# Exploring side-chain changes in a minibinder for gluconokinase

The target was gluconokinase.

Target sequence: MSTPIVVMGVSGCGKSTLARDLANRIGRTFIEGDDCHPPANVAKMSAGISLTDDDRRPFLEKVSAALLAAEGGGVASCSALRRRYRDLIRMRCGHVLFVLPIVPYGDLVGRMLGRDHFMPASLLDSQLATLELPTPDEFAVLIDGLMDTPSQVRAVLSAVPDLGIGSLRKPDGYTDMQCSYHE

Starting minibinder sequence: QDYYERILKILERLRERFPGAALVVLYKYGGRPTLYIYVSDDPEELLERLKEFFKEEGIDVRIVRIN

Backbone model:
């Protein structure tokens, strides 16, 4: 089974778009993580109320189950803001790549205001306060979320080429050339 | 939070010096992180500034230029 991928981050960072486009590019199933929330979680989020860890547990387990059920491995969008949420997914799924688009606060707010689905700014602030960035001891890609989505997809595949095994060519004009330095 | 702000600073400097360049950082289970830089020109001065930045933050990185 190919490595499952989770595109993580706060609302407005572009995780669903990137996850869908990455999945399509590498011939894998896209899983919209928000579809894995129980109705109680949906009601809380609609009311602008932050989810607790207990609220998140059944959601994270359902995301993990969907990743495992996807033939060839899935690509999910899932906020996964705390290390222990990511560790739960890894405990269920094993080797998992997390991808985090990095977006400035002002751009996040602008993206939220342009959506059809209302989400209060207080919820975004709560998500940013919760966010624990991936650390070097994880398997993760941190990427410029202000790049357009095709560029983000190409960047992920350049950094972890094994994700595209057998069917994808590297984008034109890209050469993987390593420049190492010692401490 | 410190990492987020630090990454945002380096992205801002990257965009300022090399419009259209992008930064991707790969973490691989405690191995040396790899920094991918997408640029059309030789970014040698930028690469040296990026190396110094990550060294000062205590992050040992491997830097890969993508043409």

Every structure and binding outcome described here was computed rather than measured in an experiment.

## Trial 1: A22S+V24A

Both changes fell in the binder's first strand, where Ala22 rested against target Met147 and Val24 against target Ile143. The pair ranked better than the starting design and became the parent.

Ser22 kept the Met147 contact, while the smaller Ala24 only grazed target Val141, Leu142, Ile143 and Ala155. These contacts do not explain the gain, and neither change can be credited alone.

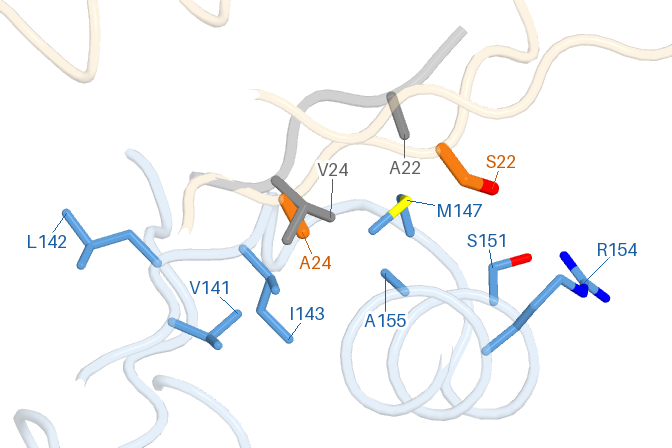
V24A and A22S, with old side chains in gray, new ones in orange, and target residues including Ile143, Met147 and Ala155 in blue. Each close-up shows one of several predicted models, with close polar atoms joined by dashes; only those that persist from model to model count as bonds in the text.

## Trial 2: G30I

Binder Gly30, in the loop after the first strand, shared a backbone hydrogen bond with target Pro136. Isoleucine brought a large predicted loss and was dropped.

The variant could not be placed reliably on the target. Glycine can adopt backbone angles that strain a branched residue, so this turn may depend on that freedom.

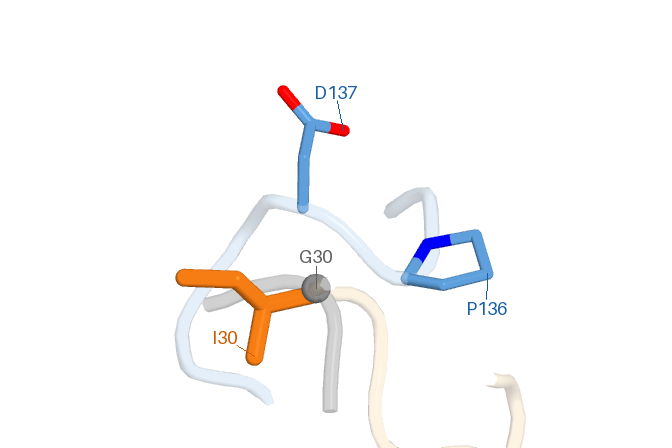
G30I near target Pro136 and Asp137, with the variant overlaid on the parent's pose.

## Trial 3: G31K

The next loop residue, binder Gly31, made only glancing contact with target Pro136. The calculation favored lysine, and G31K joined the parent.

Lys31 found no lasting partner on the target, so its contacts leave the gain unexplained. A charged side chain may simply suit a position that faces solvent.

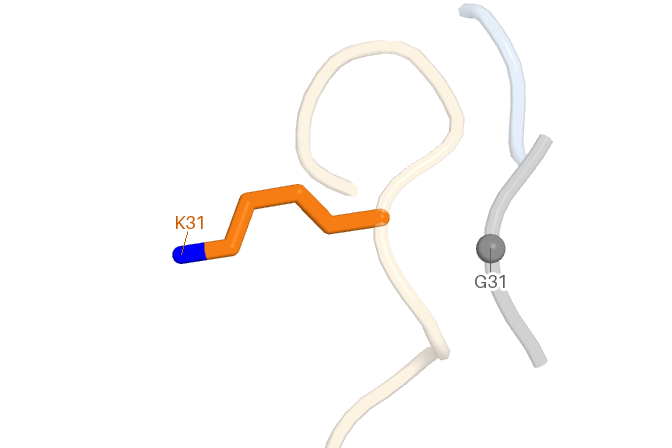
G31K, with no target residue near enough to be drawn.

## Trial 4: K28L+I66M

At the end of the first strand, binder Lys28 lay against target Phe139 and formed a backbone hydrogen bond with target Glu138. Ile66, in the binder's tail, brushed target Thr175. The variant ranked far worse, leaving the parent in place.

No dependable binding arrangement emerged. Lys28 had more contacts to lose, but this trial could not separate the two changes.

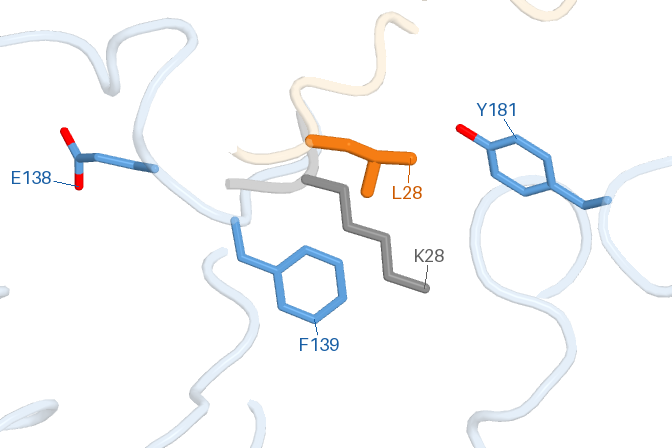
K28L beside target Glu138, Phe139 and Tyr181.

## Trial 5: V25G+R32L

Binder Val25, midway along the first strand, paired its backbone with target Leu142, and binder loop residue Arg32 touched target His182. Together the changes were strongly disfavored, and neither was kept.

The binder's position became uncertain. Glycine favors strands much less than valine does and may have loosened the pairing, although R32L could also have contributed.

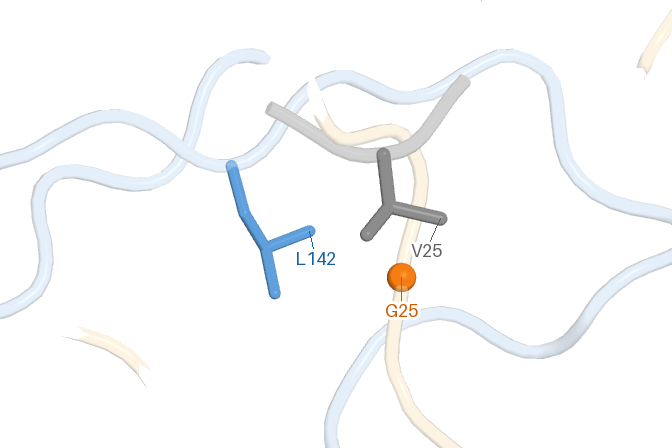
V25G next to target Leu142.

## Trial 6: Y27H+G30W

In the first strand, binder Tyr27 nestled against target Pro134, Thr135, Pro136 and Leu142 while pairing its backbone with target Ala140. Binder Gly30 bonded to the backbone of that same Pro136. The result was a large predicted loss, so the parent stood.

The model settled on no clear pose. Histidine offers less nonpolar surface than tyrosine, and tryptophan may have strained the turn, as proposed for isoleucine in trial 2.

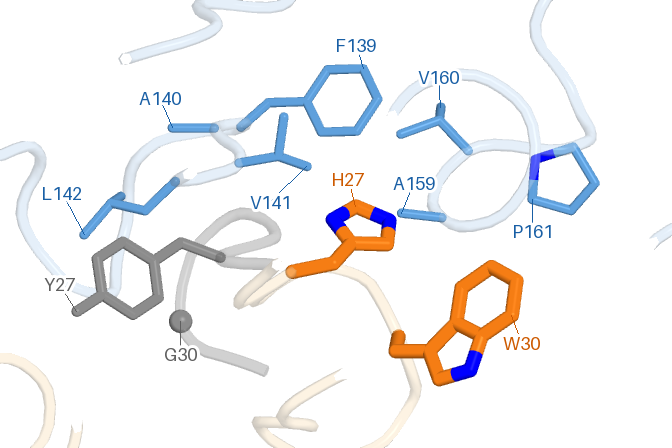
Y27H and G30W, with target residues including Phe139, Ala140, Leu142 and Ala159.

## Trial 7: K28L

This trial changed only binder Lys28, the partner of target Glu138 and Phe139. Leucine alone ranked far worse and was discarded.

The binder shifted, bringing Leu28 onto target Leu142. Binder Leu26 lost target Phe139, and binder Tyr27 lost target Pro134 and Thr135, although contacts with target Asp144 and Ser158 appeared elsewhere. Lysine may help hold the strand in register beside the acidic Glu138, whereas leucine may prefer a more hydrophobic site. K28L could therefore account for the loss in trial 4.

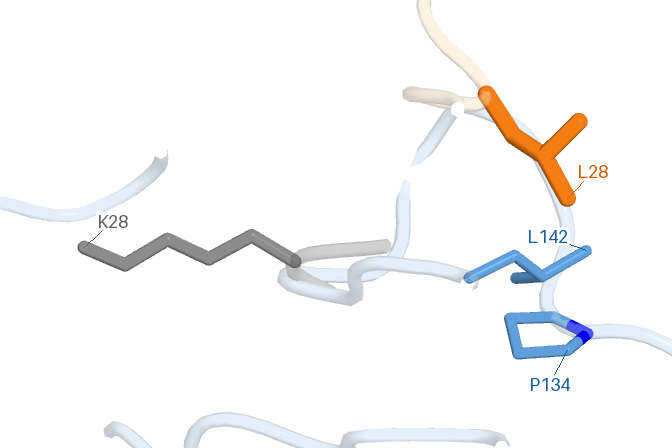
K28L near target Pro134 and Leu142, with the parent binder overlaid on the new pose.

## Trial 8: L23N+G58Y

Binder Leu23 joined the first strand to target Asp144 through a backbone hydrogen bond, while binder loop residue Gly58 scarcely reached target Glu183. The combination was expected to hurt greatly and was set aside.

No trustworthy placement was found. Asparagine is polar and a poor strand former, so it may have disturbed the pairing, but the added tyrosine cannot be excluded as a cause.

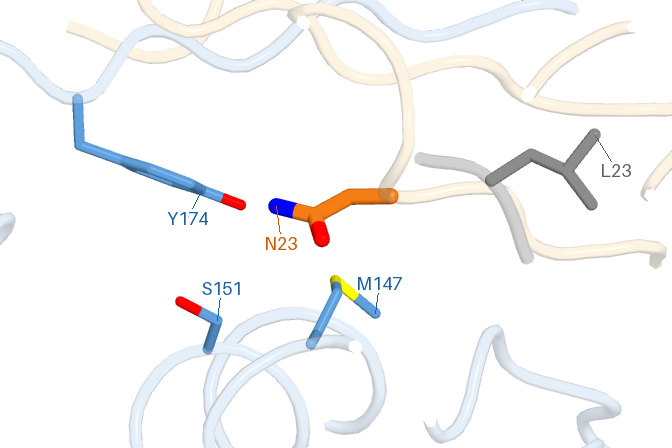
L23N overlaid on the parent's pose, with target Met147, Ser151 and Tyr174.

## Trial 9: R32Y

Binder Arg32, in the loop between the strands, leaned on target His182. With tyrosine there, the design ranked about the same, and the parent kept arginine.

Tyr32 had no persistent target contact, and binder Leu11 traded target Ile102 for Asp144. The contact between arginine and His182 thus appeared dispensable.

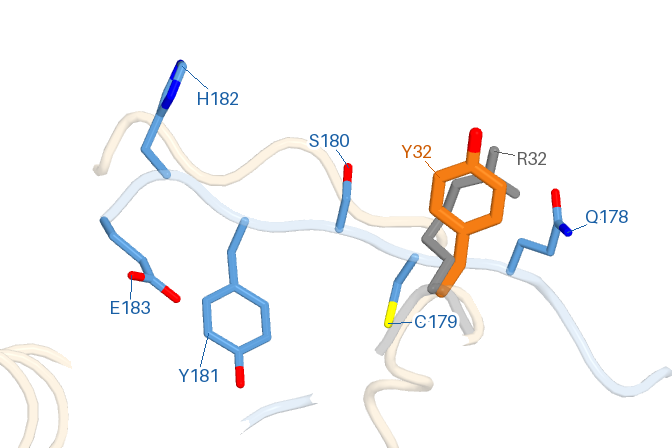
R32Y alongside the target stretch from Gln178 to Glu183.

## Trial 10: S22R+K28F

These changes lay at opposite ends of the first strand, where binder Ser22 met target Met147 and binder Lys28 met target Glu138 and Phe139. The calculation heavily disfavored the pair, which was not carried forward.

The variant had no well-defined pose. As with leucine, a hydrophobic replacement for Lys28 may have upset the strand's alignment, though a bulky Arg22 might also have interfered.

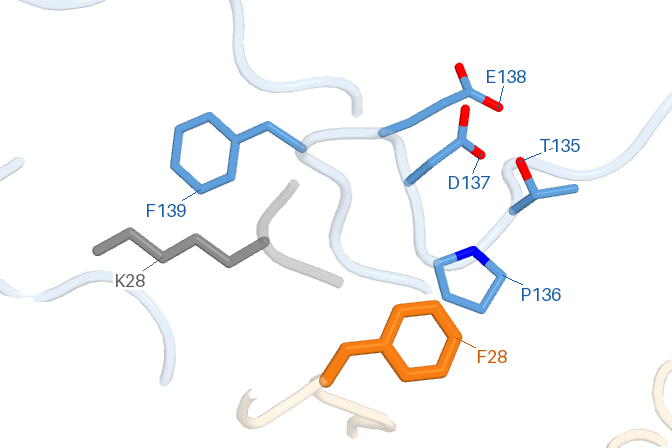
K28F overlaid on the parent's pose, beside target Thr135 through Phe139.

## Trial 11: I63K+I66V

In the binder's tail, Ile63 sat against target Cys179 and Ile66 lightly touched target Thr175. A large predicted gain made this variant the new parent.

The new residues contacted little: Lys63 skimmed target Gln178, Cys179 and Ser180, and Val66 skimmed target Asp176. Their neighbors, however, gained backbone hydrogen bonds, binder Arg65 with target Gln178 and binder Asn67 with target Asp176. Binder Leu11 also moved from target Ile102 to Asp144. The two changes plausibly helped the tail align with the target's C-terminal strand, though their separate roles are unknown.

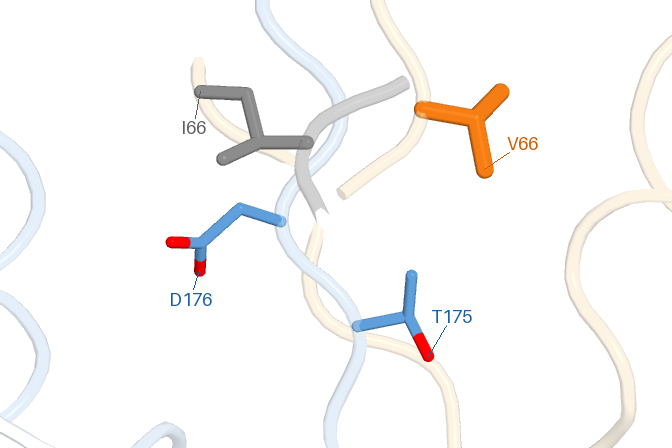
I66V near target Thr175 and Asp176, with the previous binder overlaid on the new pose.

## Trial 12: S22G+V25A

Binder Ser22 now hydrogen-bonded to target Asp144 and touched target Met147, while binder Val25 still paired with target Leu142. Shrinking both left the ranking essentially level, and the parent was retained.

Gly22 kept only faint contact with those partners, but Ala25 preserved the backbone bond. Binder Tyr4 reached target Leu128, and binder Val39 lost its backbone bond with target Thr175. Main-chain pairing seemed to matter more here than side-chain size.

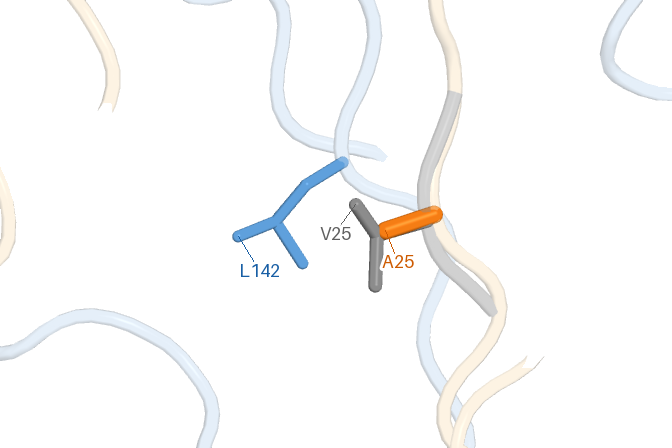
V25A beside target Leu142.

## Trial 13: V25A+Y27F

Binder Val25 and Tyr27 paired with the backbones of target Leu142 and Ala140, and the tyrosine also covered target Pro134, Thr135, Pro136 and Leu142. This variant ranked worse and was not adopted.

Both new residues kept those contacts, but pairing slipped elsewhere. Binder Pro33 switched from target Tyr181 to Cys179, and binder Leu35 from target Cys179 to Met177. Since V25A was tolerated in trial 12, the missing tyrosine hydroxyl is a suspect, although Y27F was not tested alone.

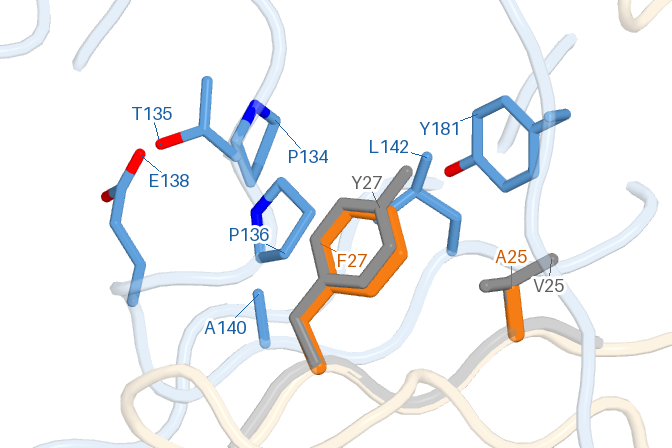
Y27F and V25A, with target residues including Pro134, Pro136, Leu142 and Tyr181.

## Trial 14: Y38F

In the second strand, binder Tyr38 hydrogen-bonded to the backbone of target Ala155 and lay against that residue and target Tyr174 and Asp176. Phenylalanine was expected neither to help nor to hurt, so tyrosine stayed.

Phe38 lost the hydrogen bond but kept the packing and added target Ser158. The ring probably did most of the work at this site.

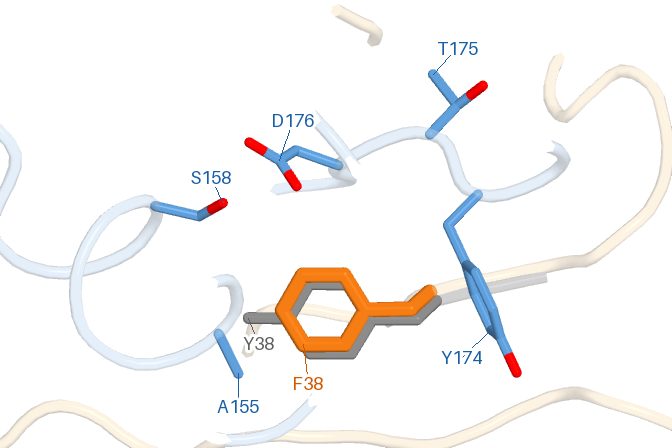
Y38F among target Ala155, Ser158, Tyr174, Thr175 and Asp176.

## Trial 15: L23R

Binder Leu23, the backbone partner of target Asp144, was changed on its own. Arginine produced a large predicted loss and was rejected.

Arg23 formed a salt bridge with Asp144 and touched target Met147, but the backbone bond disappeared. Binder Ser22 also gave up Asp144 and bonded to the backbone of target Ser151. An attractive charge pair apparently could not make up for disrupted strand pairing.

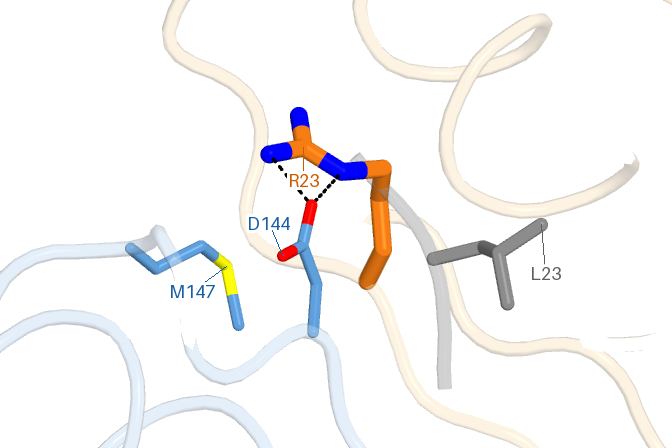
L23R with target Asp144 and Met147.

## Trial 16: Y4V+L35I

Binder Tyr4, in the first helix, contacted target Ile102, Leu131 and Leu133 and hydrogen-bonded to the backbone of target Val103. In the second strand, binder Leu35 met target Cys179 through both packing and a backbone bond. The calculation disfavored the pair, and the parent was unchanged.

Val4 retained only Leu133, while Ile35 left Cys179 for target Tyr181. The backbone bond between binder Leu23 and target Asp144 was also lost. Valine was probably too short to span the hydrophobic patch, but either change could have caused the decline.

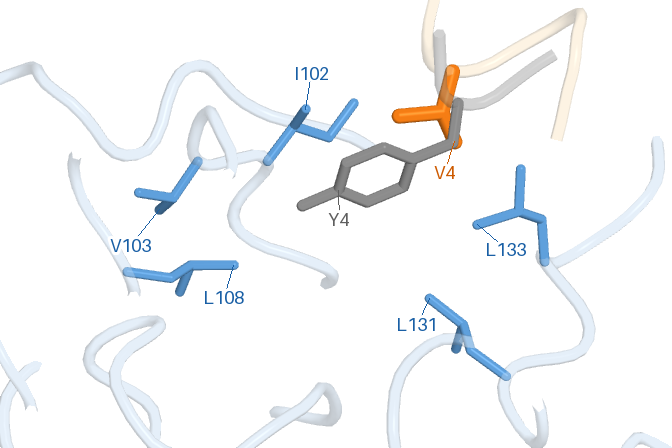
Y4V with target Ile102, Val103, Leu108, Leu131 and Leu133.

## Trial 17: N67Q

The binder's C-terminal Asn67 used its backbone to hydrogen-bond with target Lys170 and Asp176. Glutamine made no appreciable difference to the ranking and was not kept.

Gln67 only brushed target Lys170, Thr175 and Asp176, and binder Val39 lost its backbone bond with Thr175. These bonds near the edge of the interface may have contributed little.

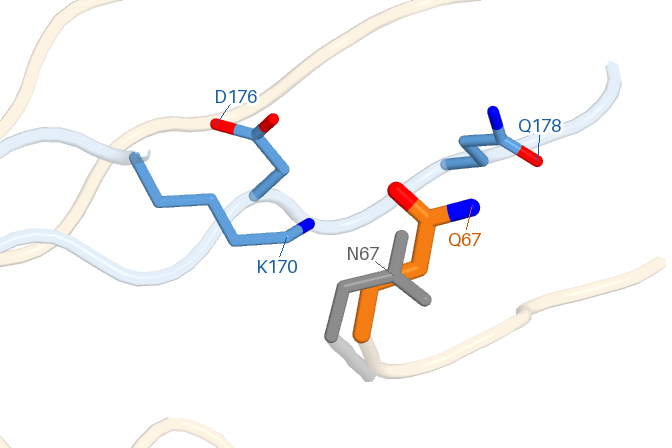
N67Q near target Lys170, Asp176 and Gln178.

## The final design and what the predictions favor

The best design came from trial 11. It carried A22S+V24A+G31K+I63K+I66V and ranked far better than the start, with a confidently predicted interface.

Final sequence: QDYYERILKILERLRERFPGASLAVLYKYGKRPTLYIYVSDDPEELLERLKEFFKEEGIDVRKVRVN

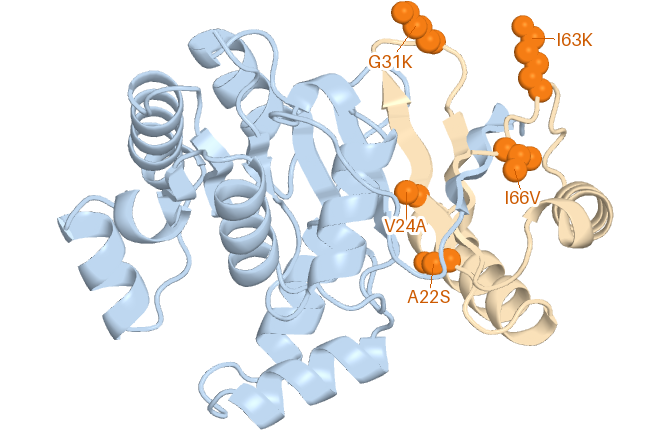
The final complex, with the target in pale blue, the binder in pale orange and side chains that differ from the start as orange spheres.

The predictions favor a binder that pairs its backbone with two stretches of gluconokinase. Binder residues 23 to 30 follow the target from Asp144 back to Pro136, while the second strand and tail pair with the target's C-terminal segment. Along the first stretch, the preferred binder residues are leucine at 23, tyrosine at 27, lysine at 28 and glycine at 30. Small side chains suit 22 and 24, and valine or alanine can serve at 25.

Around this core, the models favor a large aromatic residue at binder position 4 against target Ile102, Leu131 and Leu133, and either tyrosine or phenylalanine at 38 against target Ala155. Lysine is favored at binder position 31, as is Lys63 together with Val66, despite little direct target contact.

The changes to avoid, by these predictions, are hydrophobic residues at binder position 28, bulk at 30 and arginine at 23. Asparagine at 23, glycine at 25, replacements for Tyr27 and Y4V+L35I also warrant caution, though they were disfavored only in combinations. Above all, the predictions favor side chains that keep the backbone pairing in register.